Biochemist: The target is the outer membrane insertion C-signal protein of an unclassified Bacteroides, possibly just one domain: MKHTLIILLILAGITRIVNAQEPTRSVGVRISFGQDDKSYAGGEFSFQKDVRKIGRRETDIGWWSSSQWDVLKFTSIRQWKFINGKRFNAYGGAGFGAGLVMYPFSQNDWFGTVNLDFGVDYTFGFPIQIAVDWRPEWTVINDFGTPLGYNAGFAVRLSF

The starting minibinder is: SKERRIAEAQVRAAEGASTILDAVNDYRNELQRRHDSGEPISDEDYARLKSEMLGRLAAGAFVIFEALSEIDEVLDQ

Here is the predicted structure of the unmutated complex.
């Protein structure tokens, strides 16, 4: 499975170079940092797709563990690149998230959030993107952690 | 029509969500089964089961991501 995904990503990158197309998509990993229970220090799969004009959709799914619980977190954000350079972007965005909180010997809980997102990214000549972002996250459905939490992230993605 | 494309994307998003929930449930049920049977779980077995579950999470999330992106494209027209 891992080799197949890596091969597909490499082939997508090669296809883009051969066709001389600008990257419209990316896939990679995001590492998340935060102090609130709904903001975590863990890894996420991260997907992006450019939409018309300066828009972009980012979707992240992550899982992290503590001594008290495991959390599965899904986040999807519509972004706008207010600085849209050749290799560098700065963006703001808004979106939503959902989390599933799993306890060892109890029923699961879940929560929903709305989020803002602010970040910058840089894409190298070979199609690797690095990014940093910062996300205020408000819990608006059920409770987990505090009503407002903050999340910071660092990502490495392959663009194609 | 725009309405049809959005409805079809919503169906795909629901399928992606089902994939995610199934992956989580399968993982938790297997851990529970081993706990209930007294079967020990090595660190290697735990890592393997978790890795398999995470792959299914990524696949399901990608389906949702593409569905949301389709909705974005329709609404931008």
């Amino acid at each position: 499975m891992k080799h197949t995904l890596i091969i597909l990503l490499i082939l997508a990158g090669i296809t883009r170079i051969v066709n001389a197309q600008e990257p419209t998509r990316s896939v990679g990993v995001r590492i998340s940092f935060g102090q609130d229970d709904k903001s975590y220090a863990g890894g996420e799969f991260s997907f992006q797709k450019d939409v018309r004009k300066i828009g972009r959709r980012e979707t992240d799914i992550g899982w992290w563990s503590s001594s008290q619980w495991d959390v599965l977190k899904f986040t999807s954000i519509r972004q706008w690149k207010f600085i849209n350079g050749k290799r560098f972007n700065a963006y703001g965005g808004a979106g939503f998230g959902a989390g599933l909180v799993m306890y060892p010997f109890s029923q699961n809980d879940w929560f929903g959030t709305v989020n803002l997102d602010f970040g910058v990214d840089y894409t190298f000549g070979f199609p690797i993107q690095i990014a940093v972002d910062w996300r205020p996250e408000w819990t608006v459905i059920n409770d987990f952690g505090t009503p407002l939490g903050y999340n910071a992230g660092f990502a490495v993605r392959l663009s194609f | 029509s725009k309405e049809r494309r959005i409805a079809e994307a919503q169906v795909r998003a629901a399928e992606g969500a089902s994939t995610i929930l199934d992956a989580v449930n399968d993982y938790r049920n297997e851990l529970q089964r081993r706990h209930d049977s007294g079967e020990p779980i090595s660190d290697e077995d735990y890592a393997r089961l978790k890795s398999e579950m995470l792959g299914r999470l990524a696949a399901g999330a990608f389906v949702i991501f593409e569905a949301l992106s389709e909705i974005d494209e329709v609404l931008d027209q």

Structural biologist: All structures and binding outcomes here are computed predictions, with nothing measured.

Biochemist: What do the binder swaps L68F, D72F and E73M do together?

Structural biologist: L68 rests against target R57, D72 forms salt bridges with target R57 and R78, and E73 with target K49. The candidate underperforms badly in silico, with no reliable placement. Stripping acids from a basic patch is a plausible cause, though no swap is isolated.

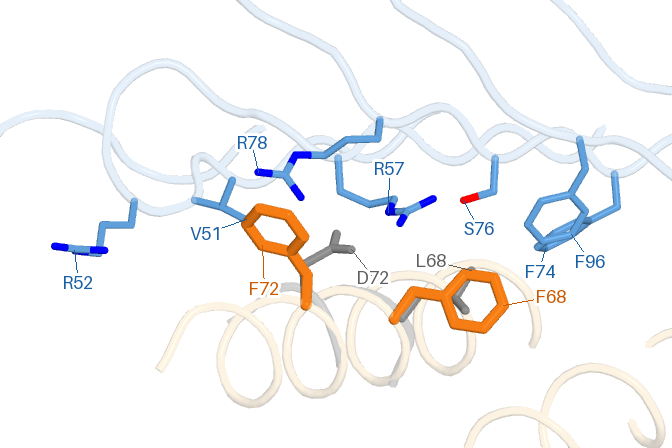
D72F and L68F overlaid on the earlier pose near target R57 and R78, with old side chains gray, new ones orange and target residues blue. Throughout, dashed lines are the polar contacts of just the one model drawn; the description keeps to bonds found in a majority of the models.

Biochemist: And V24A, in helix 1?

Structural biologist: V24 leans on target W63. In silico, the swap underperforms the incumbent by a wide margin. Alanine only grazes target W63, L72 and M102, so this design probably needs valine's nonpolar bulk.

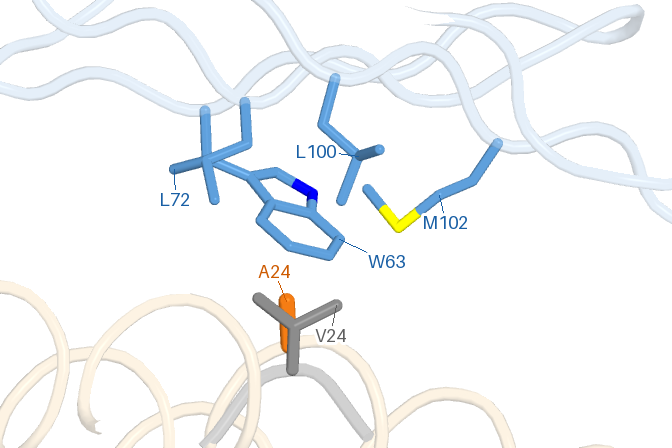
V24A with target W63, L72, L100 and M102.

Biochemist: How about Y27W?

Structural biologist: Y27 also lies against target W63. The candidate ties in silico. Tryptophan keeps that contact while binder K50 loses it, so the larger ring seems to add nothing overall.

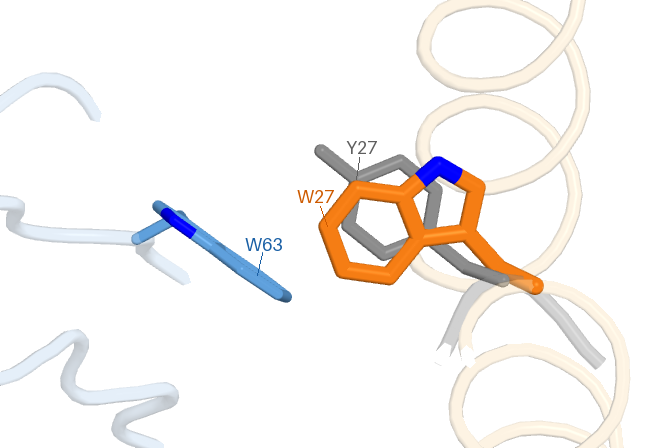
Y27W beside target W63.

Biochemist: What about Y27R with M53L?

Structural biologist: Both original residues touch target W63, from different helices. The pair outperforms in silico and becomes the incumbent. Both replacements keep that contact, while binder V24 gains target L100, L54 gains target F45, and E66 pairs with target R25. Some hydrogen bonds disappear. Better seating may explain it, but neither swap can claim sole credit.

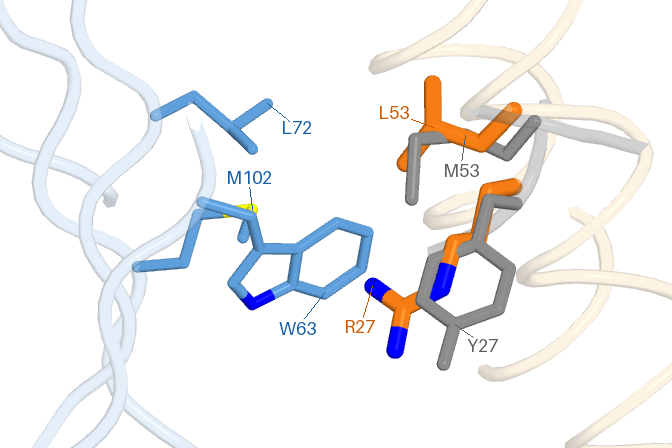
Y27R and M53L with target W63, L72 and M102.

Biochemist: What happens with V24H?

Structural biologist: V24 now sits against target L100. Histidine underperforms severely in silico and leaves the binding mode uncertain. A bigger, polar ring probably suits this greasy spot poorly.

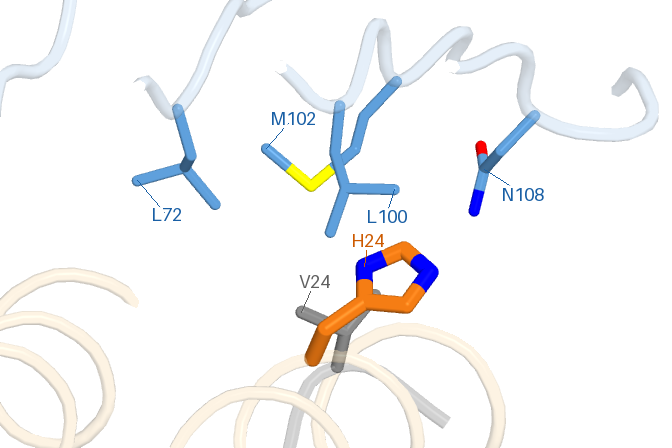
V24H near target L72, L100 and M102.

Biochemist: And R28A plus L53Q?

Structural biologist: R28 just brushes target N108, while L53 lies on target W63. This candidate heavily underperforms in silico, and no dependable pose emerges. Putting a polar amide against the tryptophan may be costly, but R28A could contribute.

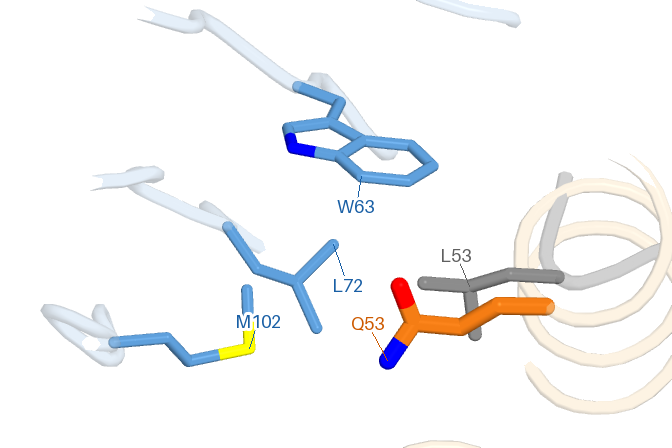
L53Q near target W63, L72 and M102.

Biochemist: What does F65G do, in helix 2?

Structural biologist: F65 spreads across target F47, Q48, K49, R57 and T59. Glycine outperforms it in silico, giving a new incumbent. It hardly reaches target R57 and T59, but binder S69 now meets target K49, and E73 meets target V51. Removing the ring may let the helix settle, despite glycine's usual cost to helix stability.

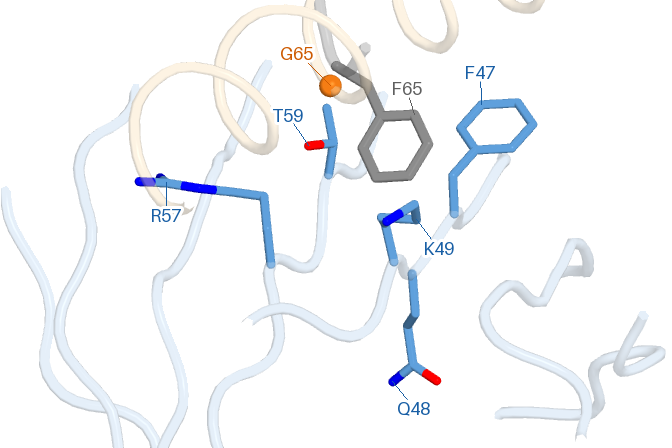
F65G with target F47, K49, R57 and T59.

Biochemist: And L68I?

Structural biologist: L68 nestles against target R57 and F96. The in silico result is a large underperformance. Isoleucine keeps R57 but trades F96 for target F74, and binder R28 loses its hydrogen bond to target N108. Branching nearer the backbone probably spoils the fit.

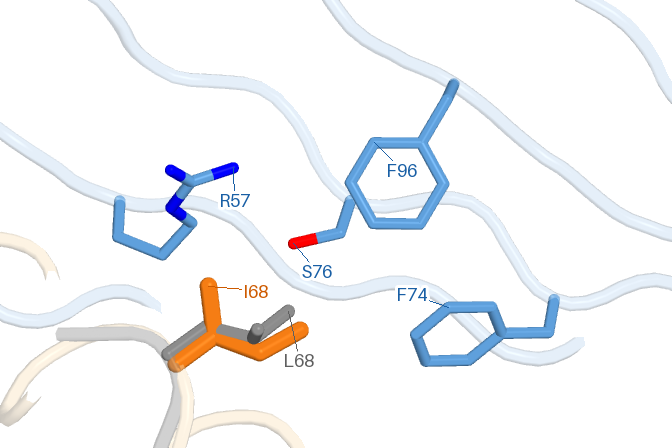
L68I among target R57, F74 and F96.

Biochemist: How does S69E fare?

Structural biologist: S69 touches target K49 and R57. Glutamate underperforms sharply in silico, without a trustworthy pose. Its charge complements those neighbours, so its length may be the trouble.

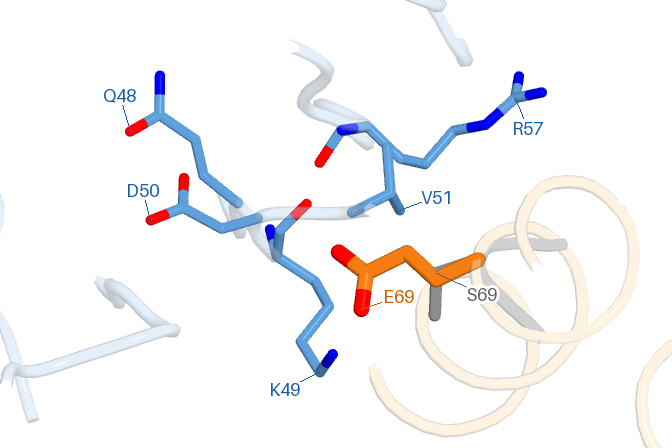
S69E overlaid on the earlier pose near target K49 and R57.

Biochemist: And S69F?

Structural biologist: It replaces the same serine beside target K49 and R57, and also underperforms greatly in silico. Again the placement is uncertain. Two larger residues with very different chemistry suggest that space is limited.

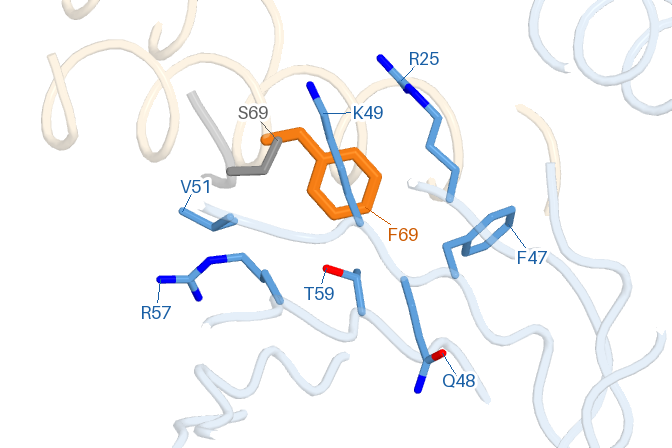
S69F near target K49, V51 and R57.

Biochemist: What about R28Q, I64A and E73D?

Structural biologist: R28 hydrogen-bonds to target N108, I64 contacts target F74, and E73 pairs with target K49 while touching target V51. In silico, the candidate matches the incumbent, which stays. Q28 meets target M102, A64 still reaches F74, and D73 exchanges its salt bridge for a hydrogen bond to the backbone of target R52. Gains and losses may cancel.

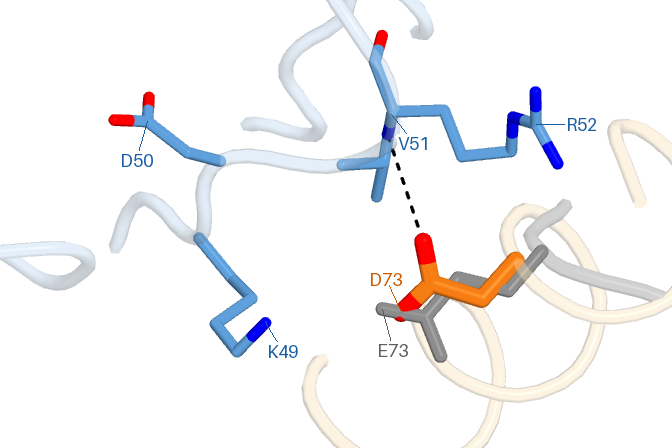
E73D with target K49, V51 and R52.

Biochemist: And E66Q together with S69E?

Structural biologist: E66 forms a salt bridge with target R25, and S69 adjoins target K49 and R57. The combination underperforms by far in silico. Q66 scarcely touches R25, while E69 takes over that bridge and keeps serine's neighbours. The contacts alone don't explain the drop, though it fits position 69 preferring something small.

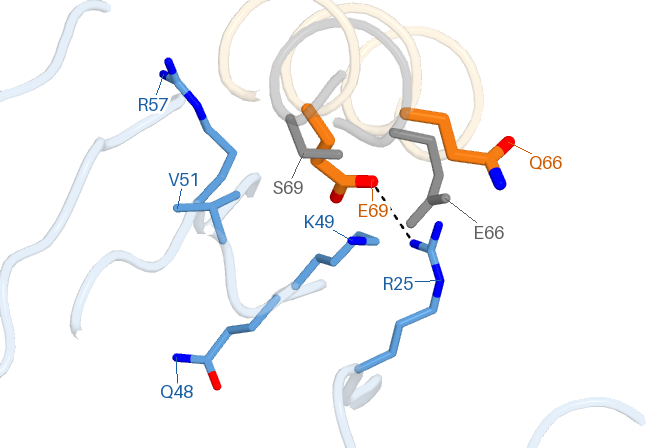
E66Q and S69E with target R25, K49 and R57.

Biochemist: What comes of K50L?

Structural biologist: K50 has no stable target partner in the incumbent. Performance in silico is essentially unchanged. Leucine finds no partner either, which probably explains the indifference.

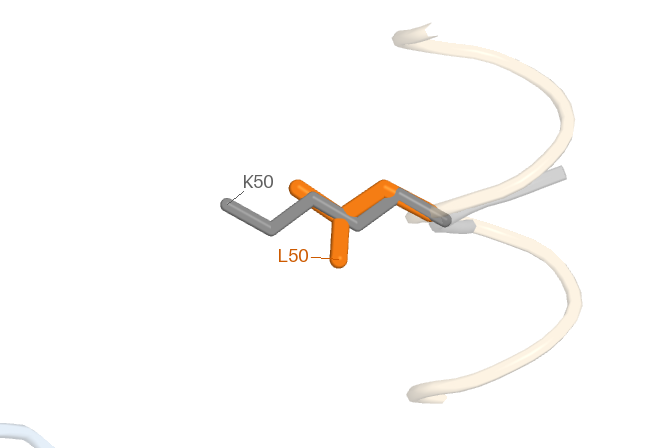
K50L, with no target residue near enough to draw.

Biochemist: How about R27F, L57A and G65N?

Structural biologist: R27 only skims target W63, L57 contacts target I61 and L72, and G65 hardly reaches target R57 and T59. Together the swaps outperform in silico, and all enter the incumbent. F27 lies against W63, and A57 keeps I61. N65 touches target F47, R57 and T59, hydrogen-bonding to both the side chain and backbone of T59. Those bonds and the aromatic contact may help, but their contributions aren't separated.

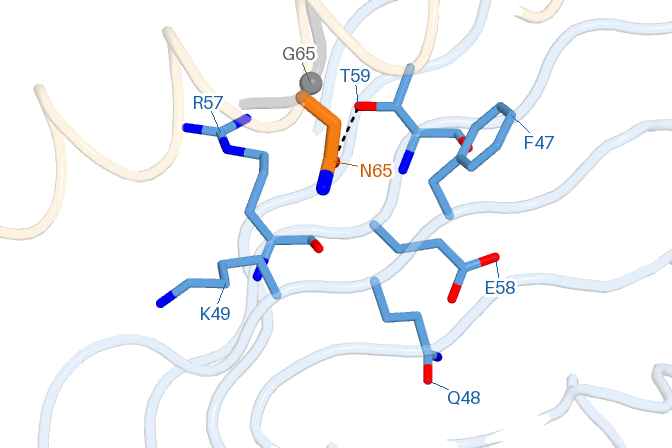
G65N with target F47, R57 and T59.

Biochemist: And Y46P with D76N?

Structural biologist: Y46 hydrogen-bonds to target D70, while D76 touches target R52 and pairs with target R78. This candidate plainly underperforms in silico. P46 makes no lasting contact, and N76 keeps only R52. Either lost polar interaction could matter, as could proline distorting helix 2.

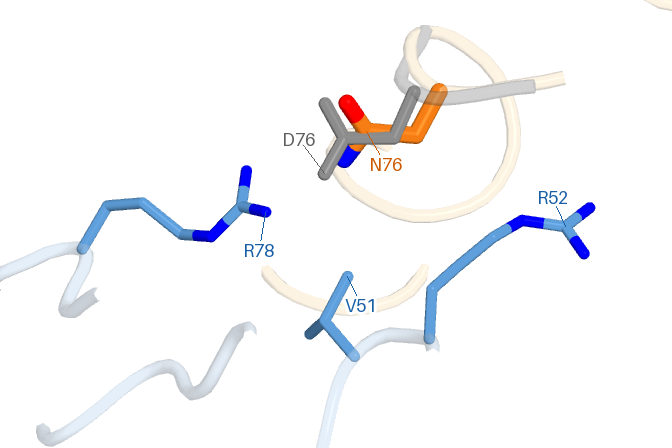
D76N with target V51, R52 and R78.

Biochemist: What does F62V change?

Structural biologist: F62 rests on target F47. The two designs come out level in silico, so phenylalanine stays. Valine still reaches F47, suggesting that a smaller nonpolar group suffices.

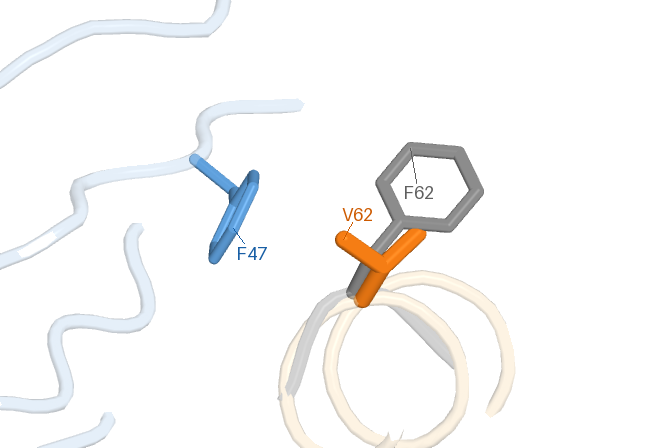
F62V beside target F47.

Biochemist: What about A61M and N65L?

Structural biologist: A61 sits against target F47 and I61, and N65 touches target F47, R57 and T59, hydrogen-bonding to T59. In silico, the pair underperforms dramatically. M61 extends to target T59, D60 and F74, while L65 lacks the hydrogen bonds. Binder A57 loses target I61 and L68 loses target F96, so added bulk may be prying the helix away.

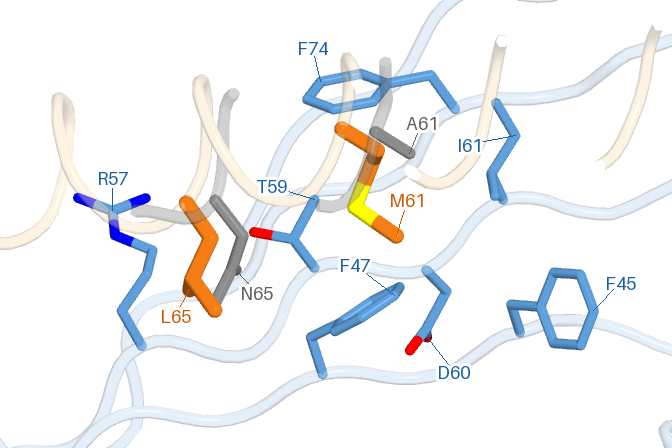
A61M and N65L with target F47, T59, I61 and F74.

Biochemist: And N65L with V24A?

Structural biologist: V24 contacts target L100, and N65 has its hydrogen bonds to target T59. The candidate holds even in silico, and the incumbent stays. A24 only grazes L100, while L65 spreads over target F47, Q48, K49, R57, E58 and T59. The hydrogen bonds thus seem dispensable, which points toward A61M in the previous drop. The contacts don't explain why V24A is tolerated here.

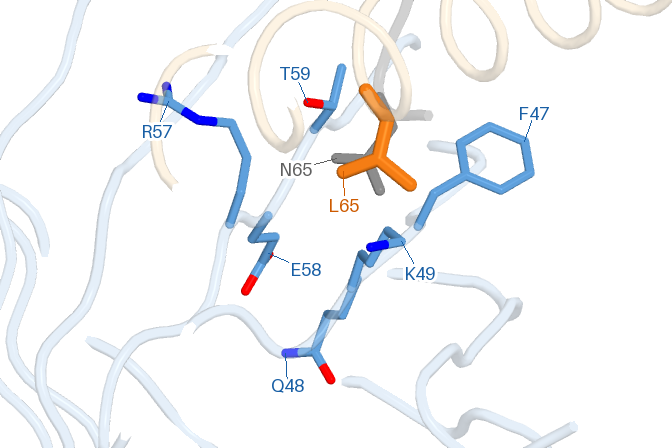
N65L with target F47, K49, R57 and T59.

Biochemist: Which design is best overall?

Structural biologist: The incumbent, carrying Y27F, M53L, L57A and F65N. It far outperforms the start in silico, with a confidently predicted interface: SKERRIAEAQVRAAEGASTILDAVNDFRNELQRRHDSGEPISDEDYARLKSELLGRAAAGAFVINEALSEIDEVLDQ

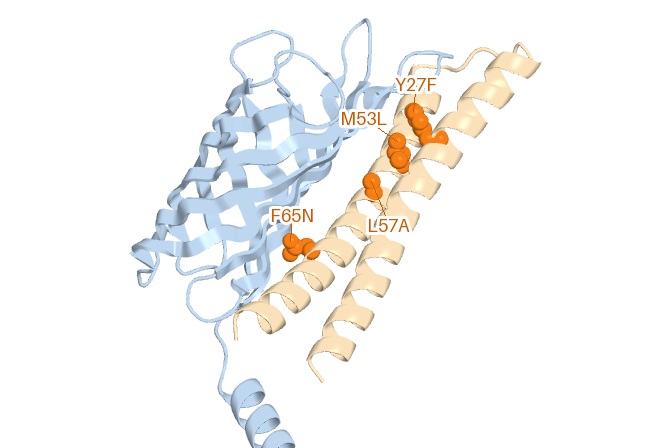
The final complex, with the target pale blue, the binder pale orange and changed side chains as orange spheres.

Biochemist: What does this target want from a binder?

Structural biologist: The predictions favor nonpolar cover for its strands: binder F27, L53 and L54 on target W63, V24 on target L100, and L68 on target R57 and F96. They also favor designs keeping acids at binder 66, 72, 73 and 76, facing target R25, R57, R52 and R78, though these change only alongside other swaps. Binder 27 accepts several large side chains, while 50 and 62 tolerate smaller nonpolar ones.

Along helix 2, the models prefer modest size: alanine at binder 61, serine at 69, and glycine or asparagine rather than phenylalanine at 65, where leucine can also serve. They disfavor histidine at 24, isoleucine at 68 and larger residues at 69, and suggest caution with alanine at 24, glutamine at 53 and methionine at 61.